# A nanobody at the strand surface of a BrnT family toxin

An aspartate lies in a beta strand of the target, a BrnT family toxin from Acidobacteriota, close to a phenylalanine and a pair of tryptophans. This mixture of charge and aromatic surface is the site the nanobody is modelled against. All structures and effects described here come from computation and remain predictions that no experiment has checked.

Target sequence: MKFEWDATNVSHIARHKVTPDEAEQALRNDPFDLCYEMVGGEERWTSIGHADNLRVLLLVWTLRGEEVVRVVTARGASKTAGRVYLREKGFGL

Starting nanobody: QVQLVETGGGLVQPGGSLRLSCTASGFSSSHKAMTWYRQAPGKQRELVAVINGMLGTPNYTDSVRGRFTISRDNTKNMVYLQMNSLKPEDTAVYYCNVPRVGSWGQGTQVTVSS

Predicted starting complex, target first:
Amino acid sequence: MKFEWDATNVSHIARHKVTPDEAEQALRNDPFDLCYEMVGGEERWTSIGHADNLRVLLLVWTLRGEEVVRVVTARGASKTAGRVYLREKGFGL
Amino acid sequence: QVQLVETGGGLVQPGGSLRLSCTASGFSSSHKAMTWYRQAPGKQRELVAVINGMLGTPNYTDSVRGRFTISRDNTKNMVYLQMNSLKPEDTAVYYCNVPRVGSWGQGTQVTVSS
Repeated sequence: MKFEWDATNVSHIARHKVTPDEAEQALRNDPFDLCYEMVGGEERWTSIGHADNLRVLLLVWTLRGEEVVRVVTARGASKTAGRVYLREKGFGL
Repeated sequence: QVQLVETGGGLVQPGGSLRLSCTASGFSSSHKAMTWYRQAPGKQRELVAVINGMLGTPNYTDSVRGRFTISRDNTKNMVYLQMNSLKPEDTAVYYCNVPRVGSWGQGTQVTVSS
């Protein structure tokens, strides 16, 4: 899984105190896919996943070609959504 | 290793029906979105249908809405595309895919003869 990062999306997720490393980890740690939509001709996917330190993130991403993921936005999941996610992953929270 | 195998294609008359199947192996699909794409000769691959991972909510491109139905069976790791009221413009190779995860399979040919 490859990622596209530039100054735009790095700075956008930094507004929510999310780093590229955390976003990449969350999408590599077998995330749950929540919804799909077409926005201005671009496919957008919403997923919930966890960073390696178990921080739970909500991510909106798109594909560039077949293999490259571009994170459109990312932020900390709500307390309720994070708790449900961790329970479903088997972390017992 | 991740594998996706499409079956169920064939030759059908306009107005006919086909049911496509996608078998996923090498991963659990239960929380992942599953998609159907199609590619006609000389055209770009286009999305046909999506079934979301958590709630199983379907989404369709406008040209197939009301005619095609996506569904899944998580116990068999399978996804289906029921295609009704087929038209010549539905002629294409159909592929299933899991975004971020899977490679593309060989696809299954659907031919709607006019």

Residues are numbered sequentially along each chain, without an antibody numbering scheme. The aspartate is target D33. In the starting model, the binder's CDR1 and CDR2 form hydrogen bonds with its backbone, while CDR3 reaches its side chain and target W45 and W61. Binder framework residues meet target Y36, E43 and E66.

Every substitution is in the binder. Each variant is made from, and compared with, the current lead, which is initially the starting nanobody.

## 1. P99→L

Binder P99, in CDR3, rests against target W45 and W61. Scoring P99→L suggests poorer predicted binding, and the lead stays as it is. Leucine touches both tryptophans too, so the contacts do not explain the loss. Proline's rigid ring may help shape the loop.

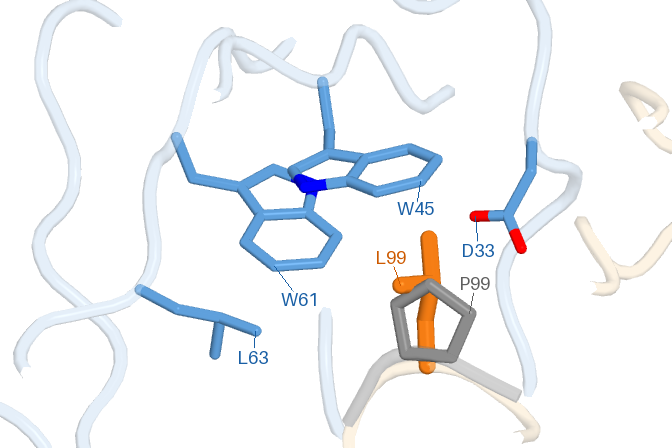
P99→L beside target W45 and W61, with the old side chain in gray, the new one in orange and target residues in blue. Only one of the repeated predictions is pictured each time, with dashes for its possible hydrogen bonds; the text goes by what most predictions agree on, which may be fewer bonds.

## 2. A33→V/P99→V/R100→K

Binder A33, in CDR1, lies against target D33 and W45, near the tryptophan contacts of P99. Binder R100, in CDR3, forms a salt bridge with target D33 and touches M1 and W61.

On the matter of this trio, predicted binding suffers greatly. The valines reach additional target residues, Y36 and L63, but lysine makes no stable contact despite keeping the positive charge. Binder T35 and V50 also leave target W45. No single substitution can be blamed.

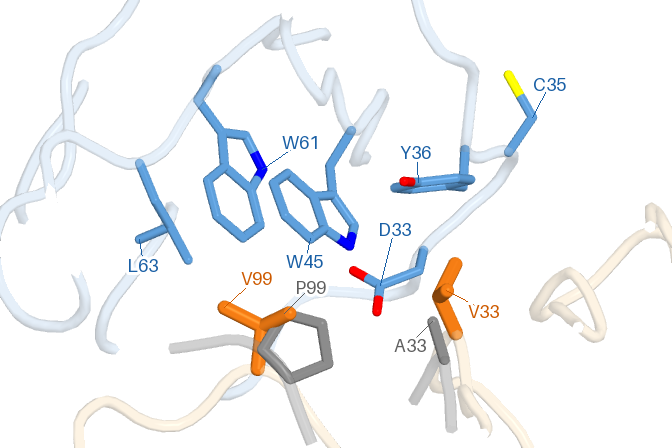
A33→V and P99→V among target D33, Y36, W45, W61 and L63.

## 3. K32→L/N52→P/R100→W

Binder K32, in CDR1, pairs with target D30, as R100 does with target D33. Binder N52, in CDR2, touches target L34 and C35 and hydrogen-bonds to the Y36 backbone.

Together these substitutions appear to impair predicted binding severely. Tryptophan still meets target M1 and W61, leucine touches P31 and proline keeps only L34. Both salt bridges and the asparagine's hydrogen bond disappear, probably leaving this acidic surface short of polar partners.

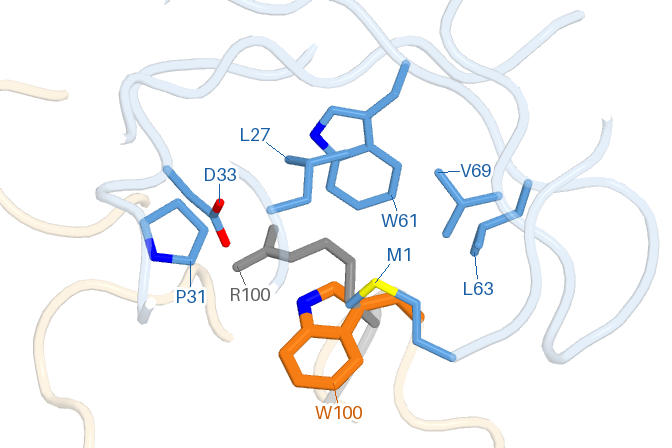
R100→W near target M1, D33 and W61.

## 4. M54→L

Binder M54, in CDR2, covers target F32 and L34, and its backbone bonds to that of D33. Scoring M54→L suggests essentially unchanged predicted binding, so methionine stays. Leucine gives up target F32 but keeps the other contacts, and seems an adequate hydrophobic replacement.

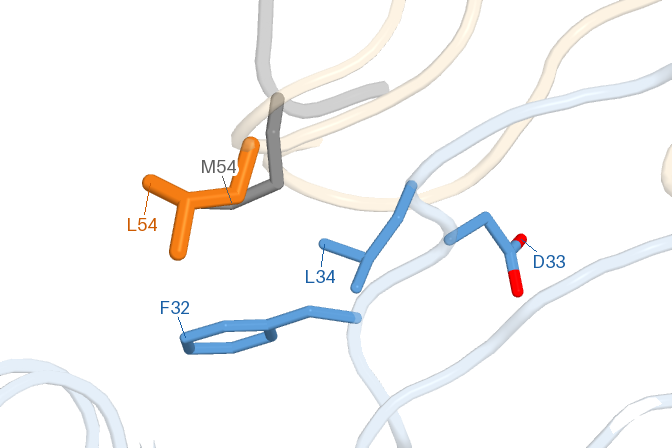
M54→L next to target F32, D33 and L34.

## 5. R100→T

Here R100, the partner of target D33, M1 and W61, changes alone. On the matter of R100→T, predicted binding suffers badly. Threonine touches target P31 and W61 but loses M1 and the salt bridge. Arginine probably suits this spot because its long chain lies along nonpolar surface while its guanidinium group meets the carboxylate.

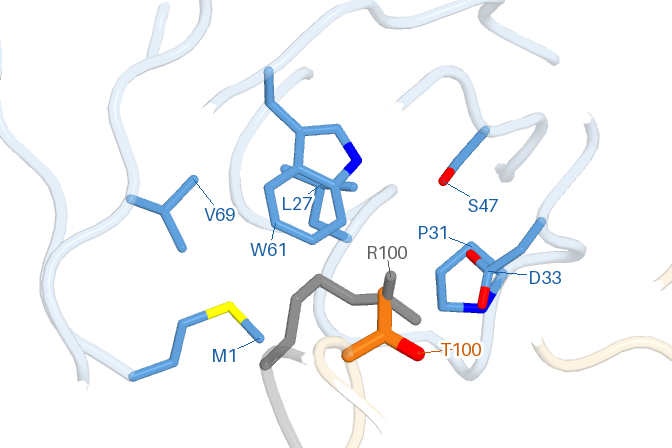
R100→T with target M1, P31, D33 and W61.

## 6. S29→F

Binder S29, in CDR1, has no lasting contact with the target. S29→F appears to improve predicted binding, and this variant becomes the current lead. Phenylalanine makes no stable target contact either, although binder K32 now lies against target D30, and binder R45 against target E66. The benefit may be indirect, perhaps through the shape of CDR1.

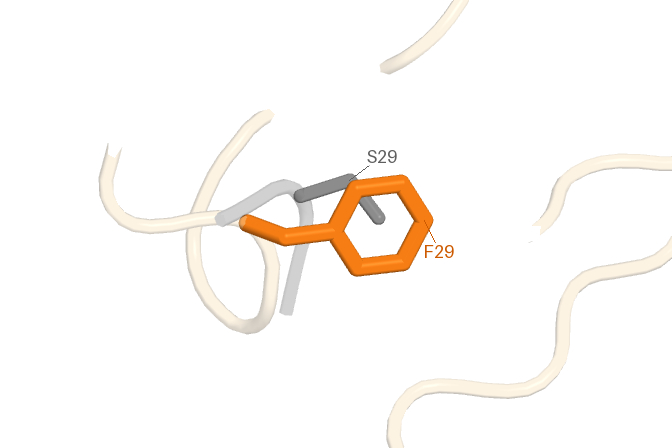
S29→F, with no target residue close enough to be drawn.

## 7. N59→V

Binder N59, in CDR2, leans on target Y36. Scoring N59→V suggests about the same predicted binding, and asparagine is retained. Valine also meets the tyrosine, so this contact does not seem to require an amide.

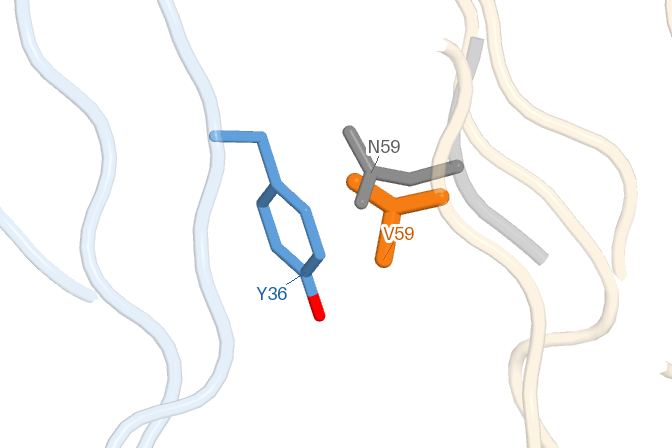
N59→V beside target Y36.

## 8. S28→R/N59→D/R100→W

Binder S28, in CDR1, only grazes target D30, and N59 touches target Y36. In the current lead, R100 contacts target M1, L27, W61 and V69 as well as pairing with D33.

On the matter of this combination, predicted binding falls steeply. R28 gains a salt bridge to target D30 but approaches the like charge of target K89, and D59 leaves the tyrosine. W100 loses target D33, L27 and V69. That loss is a likely contributor, given R100→T, though it is not isolated here.

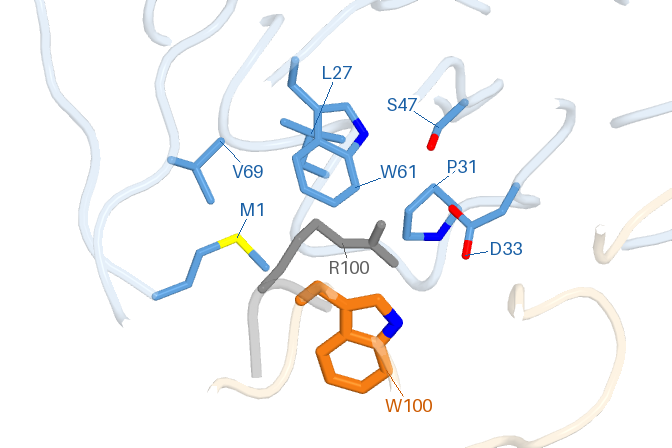
R100→W amid target M1, L27, D33, W61 and V69.

## 9. N52→D/G102→Y

Binder N52 now hydrogen-bonds to the backbone of target L34 and touches L34 and C35. Binder G102, in CDR3, just brushes target E67.

The pair appears to have little effect on predicted binding and is not kept. Aspartate retains the packing without the hydrogen bond. Tyrosine reaches target E66 and E67, while binder W104 stops lying against E66. Gains and losses may cancel.

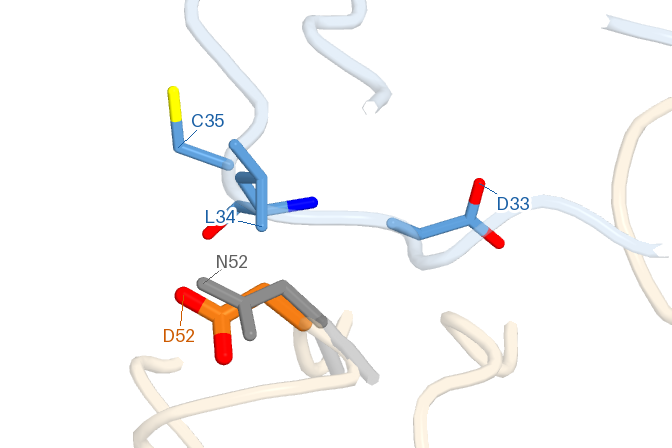
N52→D alongside target D33, L34 and C35.

## 10. A33→G

Binder A33 touches target D33 and W45, and its backbone hydrogen-bonds to that aspartate. Scoring A33→G suggests no real change in predicted binding, so alanine remains. The hydrogen bond survives, but the packing goes, as does the contact of binder T35 with target W45. The methyl group apparently contributes little.

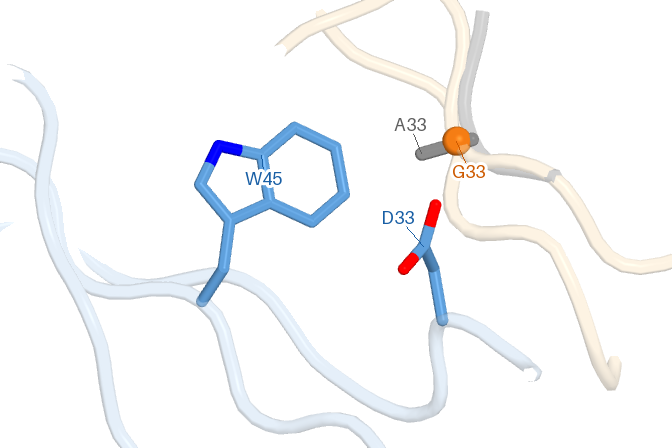
A33→G near target D33 and W45.

## 11. K32→H/N52→T/M54→L

Binder K32 lies against target D30 and pairs with its charge. N52 and M54 follow the target strand from F32 to C35, each hydrogen-bonding to its backbone.

On the matter of these substitutions, predicted binding is largely unaffected, and the lead stands. Histidine still touches target D30, threonine L34 and C35, and leucine F32. The salt bridge and both hydrogen bonds are gone, which suggests that preserved packing can suffice at these positions.

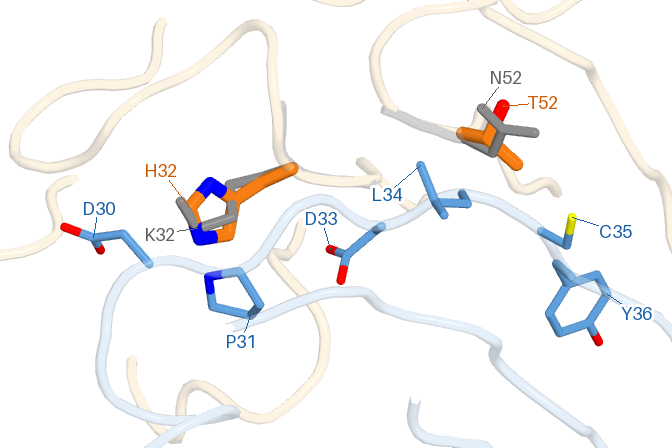
N52→T and K32→H with target D30, D33, L34 and C35.

## 12. A33→F/P99→D

Binder A33 and P99 both touch target W45, with alanine also meeting D33 and proline W61. Changing them together appears to impair predicted binding greatly.

Phenylalanine spreads across target D33 to Y36 and W45, while aspartate keeps only a marginal contact with W61. The nanobody shifts, losing the backbone bond from binder G53 to target D33 and the salt bridge from binder R45 to target E66. Crowding at 33 or a carboxylate beside the tryptophans could be responsible.

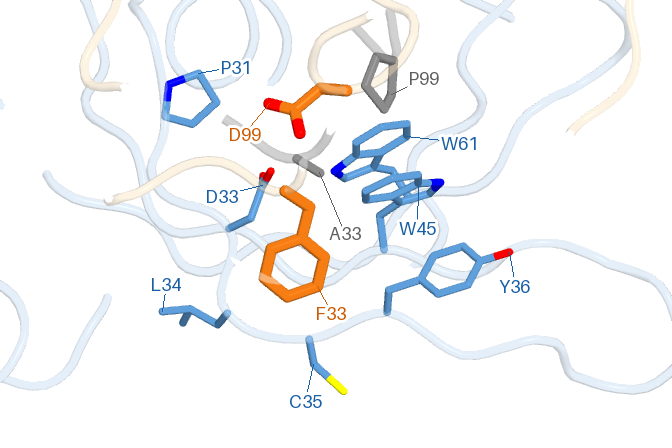
A33→F and P99→D among target D33, Y36, W45 and W61.

## 13. K32→S

This variant changes only binder K32, which reaches and pairs with target D30. Scoring K32→S suggests weaker predicted binding. Serine merely skims target D30, P31 and D33, and a new backbone hydrogen bond from binder S28 to target D30 does not compensate. Since histidine was tolerated in variant 11, lost reach may matter as much as lost charge.

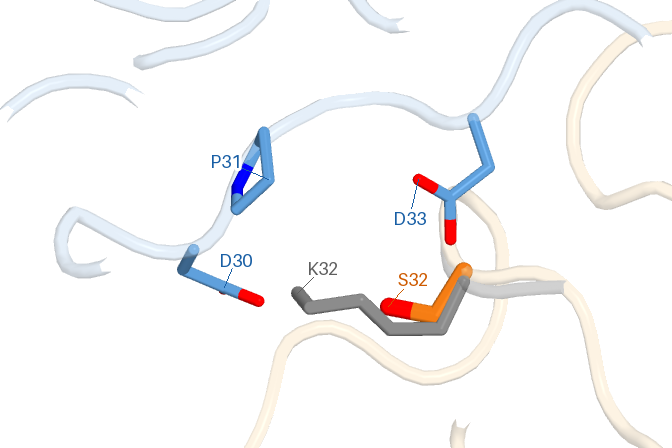
K32→S facing target D30, P31 and D33.

## 14. S28→Y

Binder S28 makes only a glancing contact with target D30. On the matter of S28→Y, predicted binding suffers. Tyrosine hardly engages target D30 or F32, so its bulk brings no firm interaction. The contacts give no clear reason for the decline.

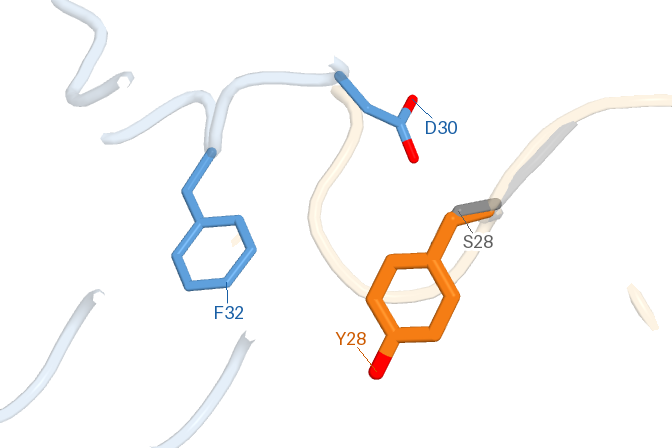
S28→Y near target D30 and F32.

## 15. A33→Y/R100→M

Binder A33 and R100 both engage target D33, and they touch target W45 and W61 respectively. This pair appears to impair predicted binding sharply.

Tyrosine adds hydrogen bonds to the backbones of target C35 and T46. Methionine retains target M1, W61 and V69 but cannot form a salt bridge. Binder K32 turns from target D30 to D33, yet neither this nor the tyrosine's new bonds seems to offset what is lost.

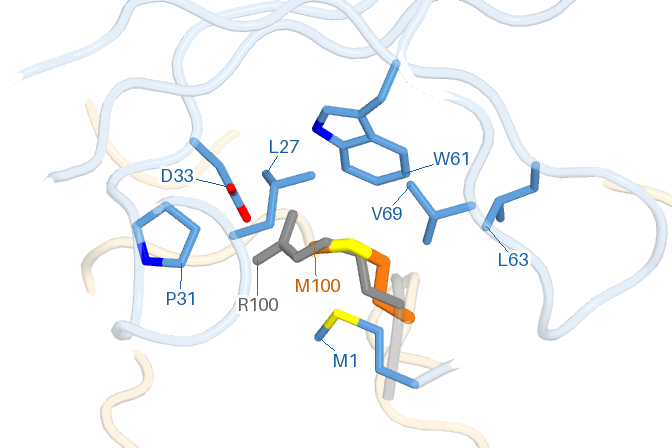
R100→M surrounded by target M1, D33, W61 and V69.

## 16. R100→I

Binder R100 spans target M1, L27, W61 and V69 and pairs with D33. Scoring R100→I suggests far poorer predicted binding. Isoleucine keeps most of the nonpolar contacts but loses the salt bridge, and binder G53 loses its backbone bond to target D33. Hydrophobic contact alone seems insufficient here, as does the charge of lysine in variant 2.

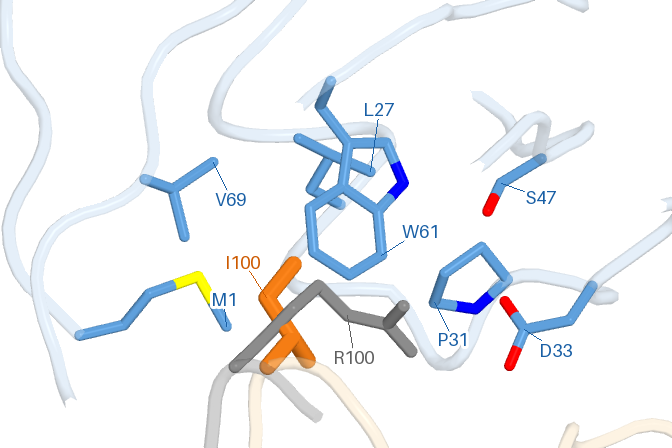
R100→I with target M1, L27, D33 and W61.

## 17. S28→T/K32→R/N52→T

Binder S28 brushes target D30, K32 pairs with it, and N52 sits against target L34 and C35. On the matter of this set, predicted binding improves, and all three substitutions enter the current lead.

T28 hydrogen-bonds to target D30, and R32 forms salt bridges with both D30 and D33. T52 keeps the strand packing, although binder M54 loses its backbone bond. Fuller pairing of the target's aspartates is a plausible cause, but the credit cannot be divided.

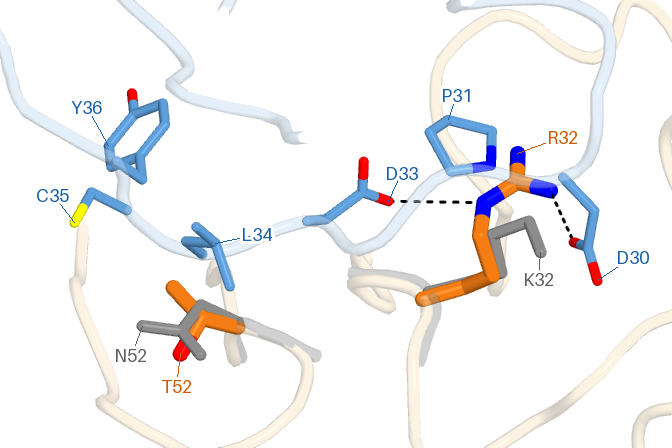
N52→T and K32→R beside target D30, D33, L34 and C35.

## 18. G53→A/G102→P

Binder G53, in CDR2, bonds backbone to backbone with target D33, while G102 has no stable target contact in the current lead. The pair appears to improve predicted binding and is carried forward.

Alanine preserves the bond, proline rests against target E67, and binder H31 gains a hydrogen bond to target D30. Replacing flexible glycines may also steady the loops, though neither substitution is tested alone.

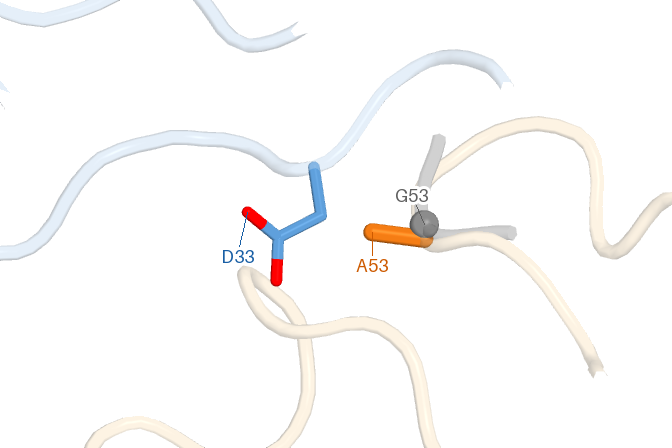
G53→A next to target D33.

## 19. M54→A/P99→V

In the current lead, binder M54 touches target F32 and binder P99 touches target W45. Scoring this pair suggests poorer predicted binding, so it is set aside. Alanine loses contact with the target, while valine meets both W45 and W61. The missing hydrophobic contact or a less rigid CDR3 could account for the result.

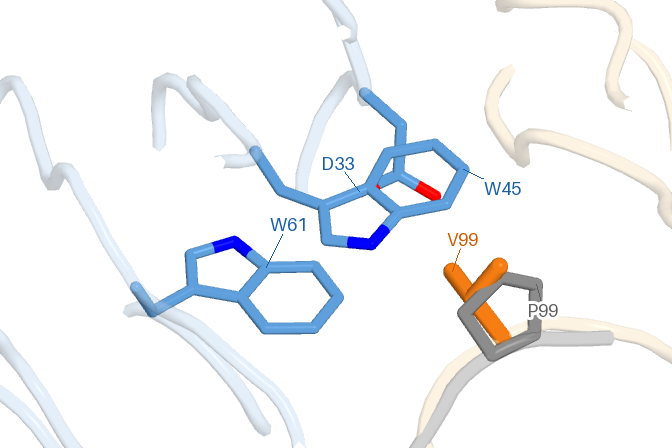
P99→V near target D33, W45 and W61.

## The resulting design

The best design is variant 18, which carries S28→T/S29→F/K32→R/N52→T/G53→A/G102→P. It is predicted to bind far better than the starting nanobody, and its interface is modelled with confidence.

Final nanobody: QVQLVETGGGLVQPGGSLRLSCTASGFTFSHRAMTWYRQAPGKQRELVAVITAMLGTPNYTDSVRGRFTISRDNTKNMVYLQMNSLKPEDTAVYYCNVPRVPSWGQGTQVTVSS

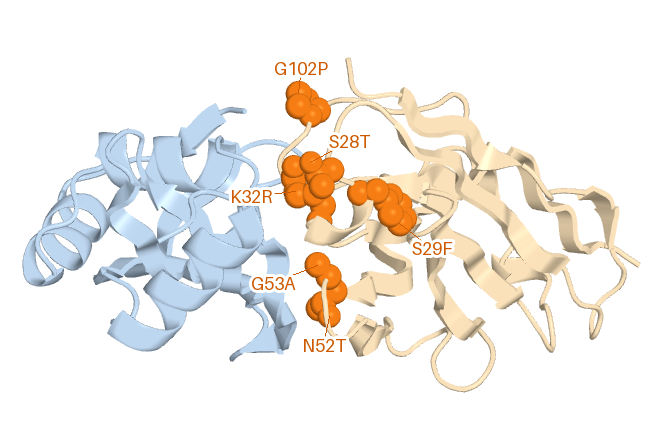
The whole final complex, with the target in pale blue, the binder in pale orange and the side chains that differ from the start as orange spheres.

## What this target wants from a binder

The predictions favor an interface centred on target D33, held by the backbones of binder positions 31, 33 and 53 and by the side chains of R32 and R100. Arginine at 100 is the clearest preference, combining a salt bridge with contact along target M1, L27, W61 and V69. Every variant that replaces it is predicted to bind far worse.

Near target D30, the predictions favor a side chain with reach at binder position 32, and the best design has arginine there with a small hydroxyl-bearing threonine at 28. Beside target W45, they favor proline at 99 and alanine or glycine at 33. Methionine or leucine suits position 54, near target F32 and L34, while positions 52 and 59 seem more tolerant. Phenylalanine at 29 helps without a stable target contact, and A53 and P102 help as a pair.

The models argue against serine at 32, tyrosine at 28 and leucine at 99. Larger residues at 33 also warrant caution, although they appear only alongside other substitutions. Above all, the predictions discourage trading the salt bridge between binder R100 and target D33 for hydrophobic contact.